# Shaping a nanobody against YojE

The target is YojE from Bacillaceae, possibly a single domain of it: MKENVRQEELLDAYLSIWNNRKVTDGGGREVLSELIHRELLDENAHPRARKPVLEKFYLCIKRVLESSLSEEMKNAIVMAYITELERL

The starting nanobody: QLQLVESGGGLVQPGGSLRLSCEASGFTVENYFMYWYRQAPGKQRELVAFILLGDLTFYADSVKGRFTISRDNAKNTVYLQMNSLRPEDTAIYYCVTATASGYTVIRYWGKGTPVTVSS

The two are predicted to dock like this:
Amino acid sequence: MKENVRQEELLDAYLSIWNNRKVTDGGGREVLSELIHRELLDENAHPRARKPVLEKFYLCIKRVLESSLSEEMKNAIVMAYITELERL
Amino acid sequence: QLQLVESGGGLVQPGGSLRLSCEASGFTVENYFMYWYRQAPGKQRELVAFILLGDLTFYADSVKGRFTISRDNAKNTVYLQMNSLRPEDTAIYYCVTATASGYTVIRYWGKGTPVTVSS
Repeated sequence: MKENVRQEELLDAYLSIWNNRKVTDGGGREVLSELIHRELLDENAHPRARKPVLEKFYLCIKRVLESSLSEEMKNAIVMAYITELERL
Repeated sequence: QLQLVESGGGLVQPGGSLRLSCEASGFTVENYFMYWYRQAPGKQRELVAFILLGDLTFYADSVKGRFTISRDNAKNTVYLQMNSLRPEDTAIYYCVTATASGYTVIRYWGKGTPVTVSS
């Protein structure tokens, strides 16, 4: 398995899709994993207005696949979403 | 309840083709996320492909260009067309769907259908 996809590049690509996101200090993959986790749980929305996790997964994947990112980067980000979904 | 029944597996020569079917009951495939996973002997399960709402599809790199996921809502069935099969595609193939309970994703797996690609 290819293991040296640049983690900063992956994080930067993720952030380019989600405007107005602020990255705090941390490792690139740890930060990416946490951002995806919070997105899937819709944590930026009011608790009573949160979308179900599987609907969020769909919307996030759709946004990634419809983006202008390279196919390599789209694949890497989708796999990151799948990894986080599998942890739920 | 939710049930998934896979069929269409078998023994095939390298370069051959198979079409796997996954018939669902207890829910409508049109409204659910449907996945194919596979597990080769001694390896962890891996995603093969998924199909989401609006027929939004994704394929693992190892199968892209060779496999096609689709669904037939009238038959409540999801398909995996597998072309240009290779020995490394040998695995048990599982149809999977998911629901959520709170923040927990609950997964429903079919029994699996074995595929062997061998001379």

Every structure here is modelled, and every effect on binding is a computational judgement of that model rather than a measurement.

## CDR2 and the far end of CDR3

Problem 1. Weaker or stronger: the binder with L52I?

Solution. Weaker, by prediction, so the starting design remains the template, the best design so far. In CDR2, Leu52 lies against target Phe57, Tyr58 and Ile61. Ile52 keeps only Tyr58, and binder Leu56 loses its own contact with that residue. Branching nearer the backbone probably fits this helical surface less well.

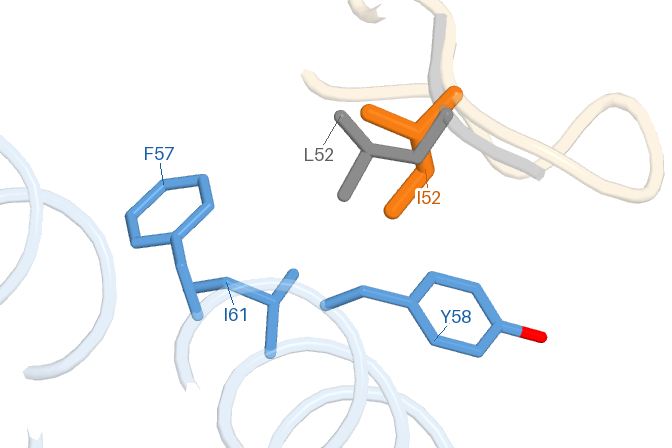
L52I beside target Phe57, Tyr58 and Ile61, with the old side chain gray, the new one orange and target residues blue. Throughout, dashed lines are the polar contacts of just the one model drawn; the text goes by what most predictions agree on, which may be fewer bonds.

Problem 2. Would the variant with L53P and F58N bind better or worse than the template?

Solution. Far worse, as computed, and the pair is dropped. In CDR2, Leu53 covers target Tyr58, while binder Phe58 meets target Asn75, Val78 and Met79. The variant cannot be placed reliably. Proline may distort the loop and asparagine gives up a hydrophobic ring, but their effects cannot be separated.

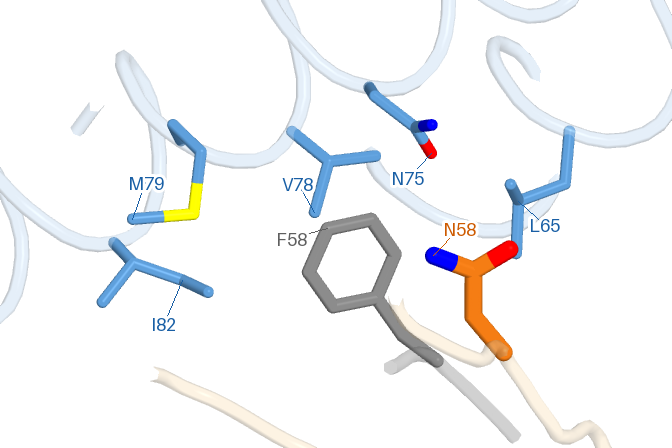
F58N among target Leu65, Asn75, Val78, Met79 and Ile82.

Problem 3. How would binding shift if the binder took on R107F?

Solution. It would likely weaken sharply, so the template stands. Arg107 in CDR3 hydrogen-bonds to the backbone of target Leu85 and Leu88 and leans on Glu86. A phenyl ring cannot donate those bonds, which may be why this variant finds no dependable binding position.

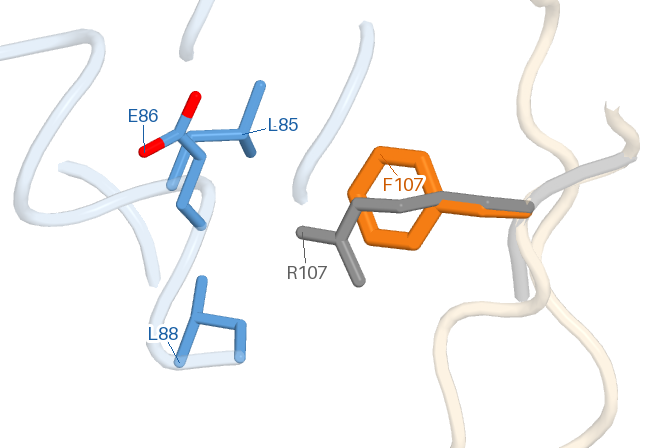
R107F overlaid on the earlier pose, near target Leu85, Glu86 and Leu88.

Problem 4. What happens to binding in the F58Y variant?

Solution. It likely falls steeply, and the binder keeps Phe58. That ring rests on target Asn75, Val78 and Met79, whereas the tyrosine version yields no trustworthy complex. The only addition is a hydroxyl, which may lack room or a hydrogen-bond partner in this largely nonpolar patch.

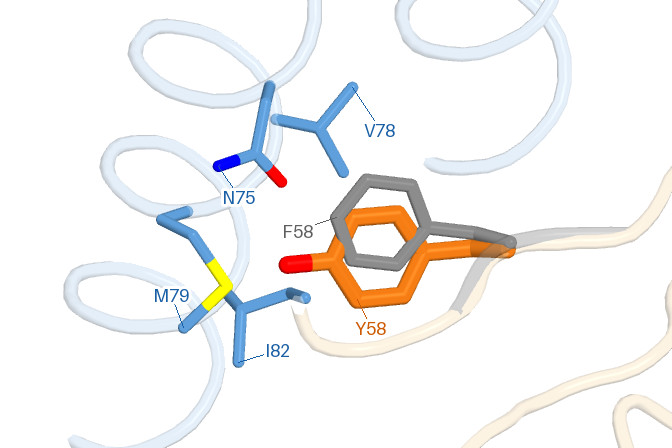
F58Y overlaid on the earlier pose, with target Asn75, Val78, Met79 and Ile82.

## The middle of CDR3

Problem 5. Would A100S strengthen the binder's grip?

Solution. No, predicted binding stays roughly where it was, and Ala100 remains. Alanine and serine both sit against target Leu54, and binder Val105 picks up target Val53. Either small side chain appears to fit.

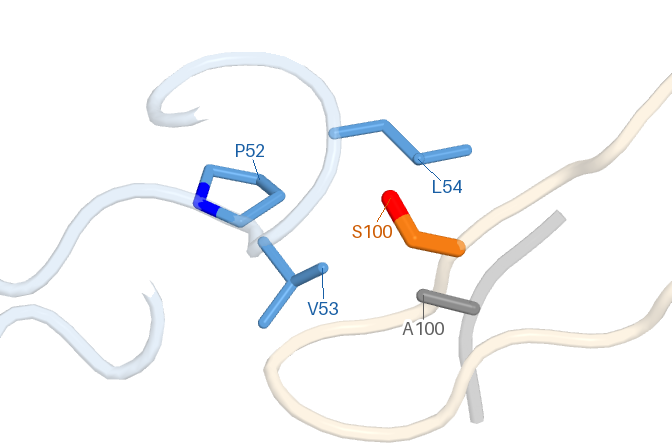
A100S next to target Pro52, Val53 and Leu54.

Problem 6. How would you characterise the effect of Y103R with T104R?

Solution. Favourable: computed binding improves, and this variant becomes the template. Like the tyrosine before it, Arg103 contacts target Leu41, but it adds a salt bridge to target Glu43, despite the like charge of target Arg50 nearby. Binder Thr104 only grazes target Leu88, and Arg104 has no consistent partner. The salt bridge is a plausible cause, although this round isolates neither mutation.

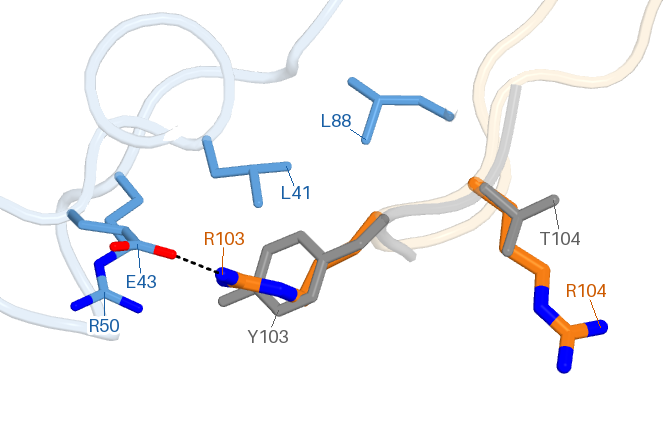
Y103R and T104R with target Leu41, Glu43, Arg50 and Leu88.

## CDR1 and CDR2 around target Tyr58

Problem 7. Weaker or stronger: the binder with F33Y?

Solution. Much weaker in the prediction, so it is not kept. Phe33 in CDR1 nestles against target Leu54, Phe57 and Tyr58. With Tyr33 the binder's placement becomes uncertain. In this template, burying a hydroxyl among those hydrophobic side chains may be costly.

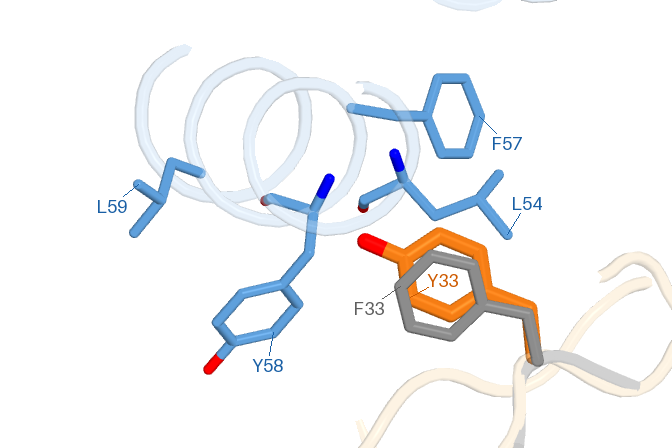
F33Y overlaid on the earlier pose, with target Leu54, Phe57, Tyr58 and Leu59.

Problem 8. Would the variant with L52H and L56P bind better or worse than the template?

Solution. It is expected to bind far worse and is discarded. Binder Leu52 covers target Phe57, Tyr58 and Ile61, and binder Leu56 spans target Tyr58, Lys62 and Leu65. No reliable arrangement emerges once both are replaced. A polar histidine, a backbone-constraining proline or the combination could be responsible.

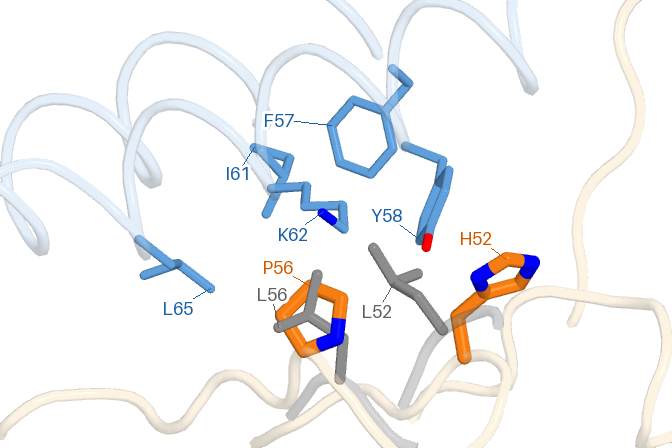
L52H and L56P overlaid on the earlier pose, along target Phe57, Tyr58, Ile61, Lys62 and Leu65.

Problem 9. How would binding shift with L56Q?

Solution. It would probably weaken greatly, so Leu56 stays. Gln56 holds target Leu65 but lets go of Tyr58 and Lys62. Binder Phe33 and Leu52 also lose target Phe57, and binder Phe50 loses target Ile61. New contacts, from binder Tyr35 to target Glu86 (including a hydrogen bond) and from binder Leu47 to target Met79, do not compensate. The polar amide seems to unsettle the wider hydrophobic cluster.

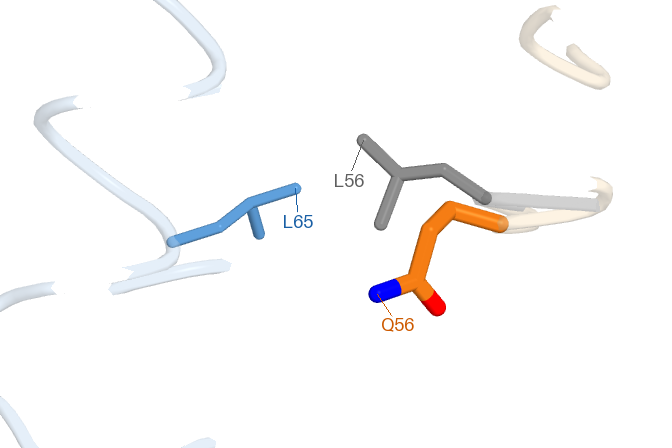
L56Q beside target Leu65, with the old binder laid onto the new pose.

## Around target Leu54 and Leu88

Problem 10. What happens to binding when the current template takes R107F?

Solution. It likely goes up, and the mutation is carried forward. Phe107 gives up arginine's hydrogen bonds to the backbone of target Leu85 and Leu88 and lies against Leu85 and Glu86. Binder Val105 gains contact with target Leu85 and a backbone-to-backbone hydrogen bond with Leu88, while binder Leu47 reaches target Met79.

The same mutation is strongly disfavoured in round 3, and the templates differ only by Y103R and T104R. That pair may let CDR3 settle in a way that accommodates the ring.

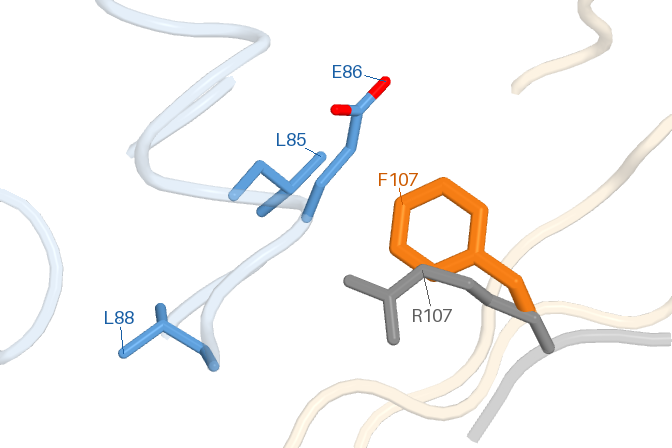
R107F beside target Leu85, Glu86 and Leu88.

Problem 11. Would R104W strengthen the binder's grip?

Solution. No, the predicted grip weakens severely, and Arg104 stays. In this template the arginine just brushes target Leu88, yet tryptophan leaves the complex poorly defined. So slight a contact does not explain the loss, though a bulky ring might disturb the shape of CDR3.

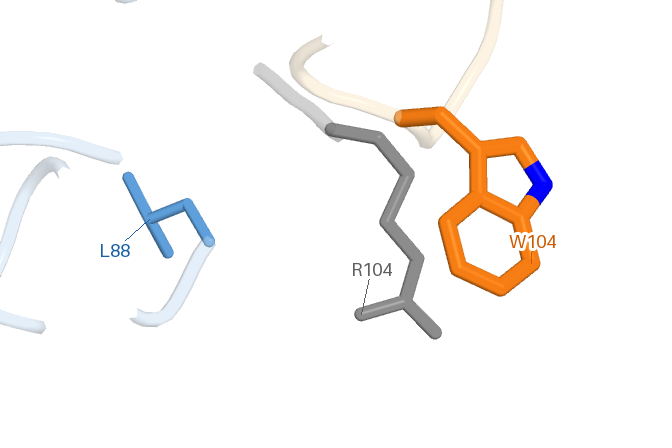
R104W overlaid on the earlier pose, near target Leu88.

Problem 12. How would you characterise the effect of F33Y with T99F?

Solution. Neutral: modelled binding is about the same, and neither is adopted. Tyr33 keeps phenylalanine's contacts with target Leu54, Phe57 and Tyr58 and hydrogen-bonds to the Leu54 backbone. CDR3 position 99 only skims target Leu54, before and after. A satisfied hydroxyl may explain the contrast with round 7, but either T99F or the inherited R107F could be what permits it.

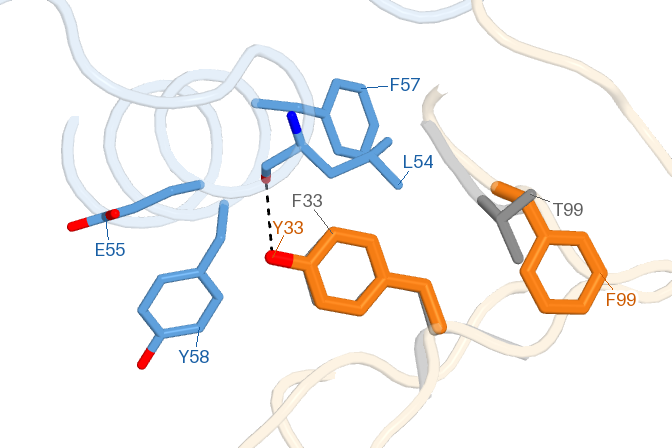
F33Y and T99F with target Leu54, Glu55, Phe57 and Tyr58.

Problem 13. Weaker or stronger: the binder with L53I and R104Y?

Solution. Far weaker, as modelled, leaving the template unchanged. Binder Leu53 rests on target Tyr58 and binder Arg104 grazes target Leu88, but the variant has no convincing docked position. An aromatic residue at 104 echoes round 11, although the altered branching at 53 could also contribute.

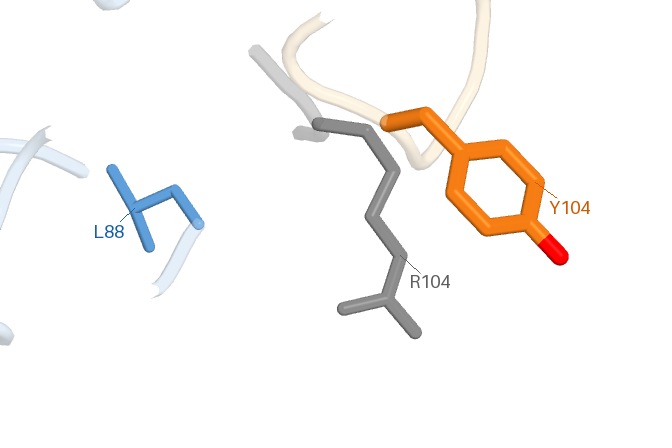
R104Y overlaid on the earlier pose, near target Leu88.

Problem 14. Would the A98S variant bind better or worse than the template?

Solution. Better, by prediction, and it becomes the new template. Alanine and serine at this CDR3 position both make only glancing contact with target Leu54, so the contacts do not explain the gain. The hydroxyl might steady the loop, but that is conjecture.

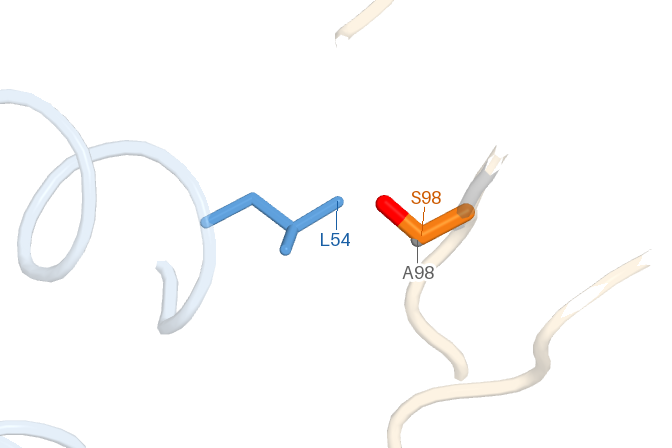
A98S near target Leu54.

## The margins of the interface

Problem 15. How would binding shift with I106T?

Solution. It would probably not shift, and Ile106 remains. Neither side chain at this CDR3 position engages the target steadily, which may be why a smaller, more polar one is tolerated. Neighbouring Val105 loses target Leu54 at no evident cost.

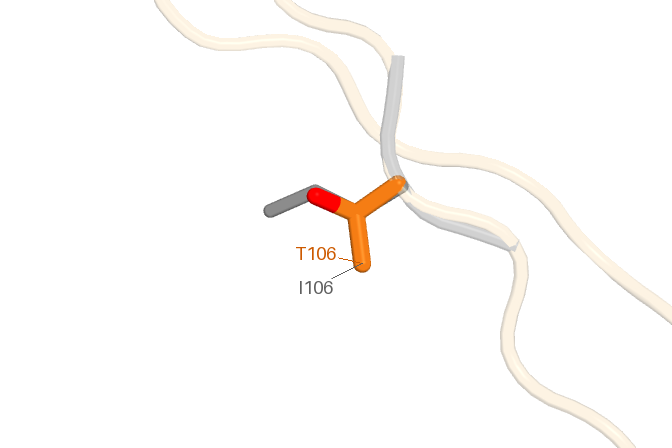
I106T, with no target residue close enough to draw.

Problem 16. What happens to binding in the Y59M variant?

Solution. It likely stays put, as does the template. The backbone of Tyr59 in CDR2 hydrogen-bonds to target Asn75, which Met59 scarcely reaches. Neither the ring nor that bond appears essential here.

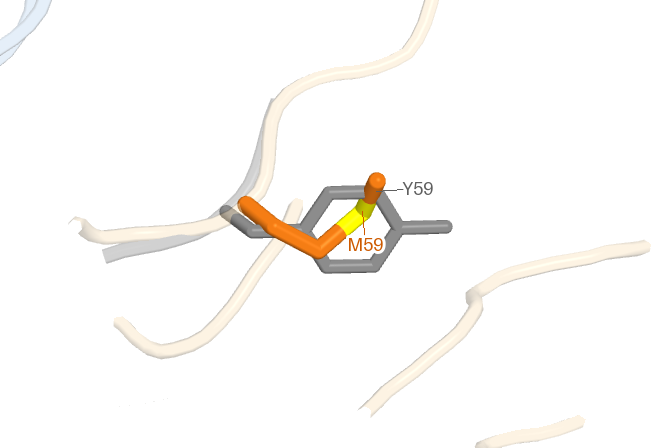
Y59M, with no target residue near enough to show.

Problem 17. Would M34I strengthen the binder's grip?

Solution. No, computed binding is roughly unchanged, and Met34 is retained. This CDR1 position has no lasting target contact with either residue, although adjacent Tyr35 gains target Leu85. One hydrophobic side chain seems able to stand in for the other.

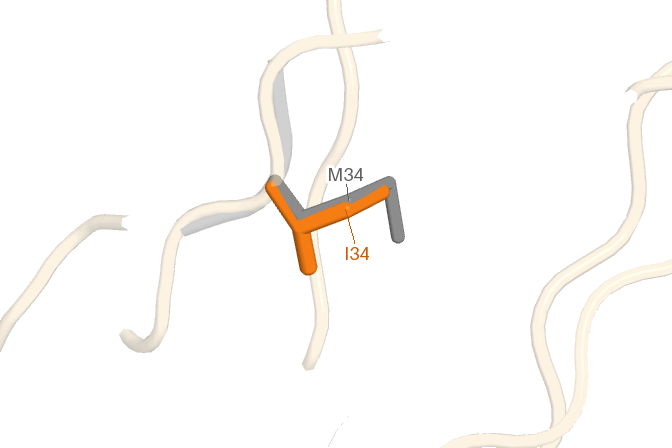
M34I, with no target residue within drawing range.

## CDR3 and CDR2 against the target helices

Problem 18. How would you characterise the effect of V105W?

Solution. Strongly unfavourable: predicted binding suffers, so Val105 stays. Trp105 still touches target Val53, Leu54, Leu85 and Leu88, but valine's backbone hydrogen bond with Leu88 is gone. Farther away, binder Tyr35 loses target Ile82, and binder Tyr59 loses its bond to target Asn75. The large indole may prop the binder out of position.

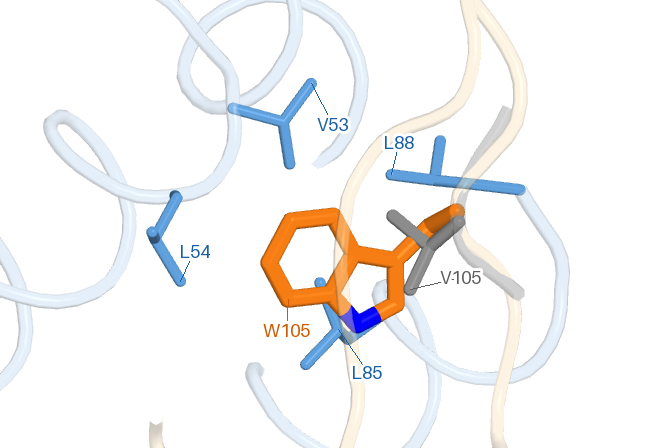
V105W among target Val53, Leu54, Leu85 and Leu88.

Problem 19. Weaker or stronger: the binder with L53F?

Solution. Neither, according to the prediction, so the template holds. Phe53 lies on target Tyr58 just as leucine does, and binder Phe50 adds a contact with target Phe57. The site apparently has room for a ring without rewarding it.

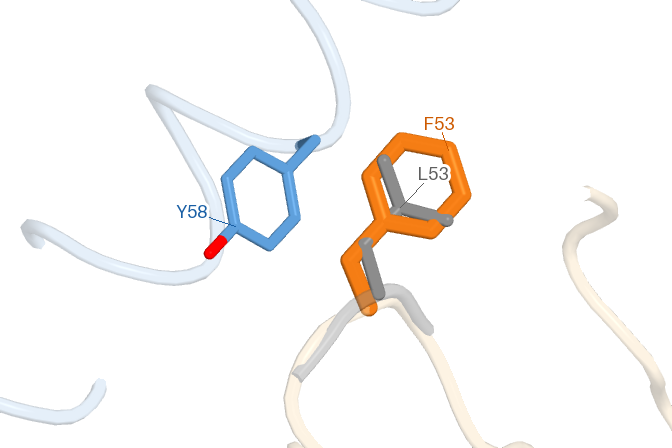
L53F against target Tyr58.

## The whole interface

The best design overall carries A98S, Y103R, T104R and R107F. It is predicted to bind far better than the starting nanobody, through a confidently modelled interface.

Its sequence: QLQLVESGGGLVQPGGSLRLSCEASGFTVENYFMYWYRQAPGKQRELVAFILLGDLTFYADSVKGRFTISRDNAKNTVYLQMNSLRPEDTAIYYCVTSTASGRRVIFYWGKGTPVTVSS

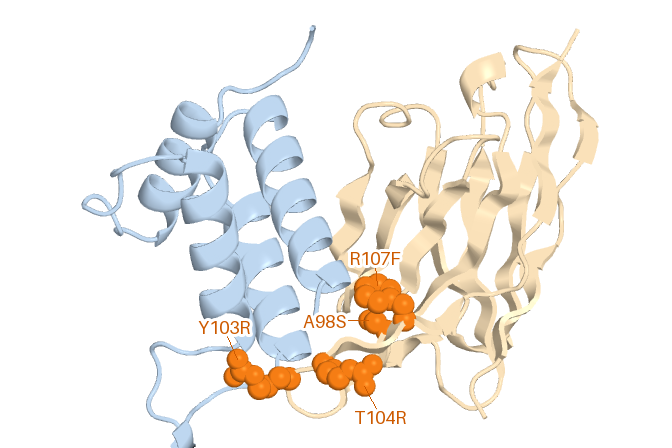
The final complex, with the target pale blue, the binder pale orange and the side chains that differ from the start as orange spheres.

The predictions favour a closely fitted hydrophobic face against YojE's helices. Binder Phe33, Leu52, Leu53 and Leu56 cover the stretch from target Leu54 to Leu65, while binder Leu47, Phe50 and Phe58 cover target Val78, Met79 and Ile82. Leucine is preferred at binder positions 52 and 56 and phenylalanine at 58, while 53 accepts either. Polar links accompany this face, from binder Tyr37, Asp61 and Lys64 to target Glu86, Asn75 and Glu71 respectively, though no round tests them.

In CDR3, the predictions favour serine at 98, arginines together at 103 and 104 with Arg103 reaching target Glu43, and a compact valine at 105 whose backbone pairs with target Leu88. Phenylalanine at 107 is favoured only with the arginine pair in place.

They disfavour isoleucine at binder position 52, glutamine at 56, tyrosine at 58 and tryptophan at 104 or 105. The CDR2 prolines and Tyr104 are suspect, though tested only alongside other mutations. Tyrosine at 33 is at best neutral and, like phenylalanine at 107, has to be judged in the sequence that surrounds it.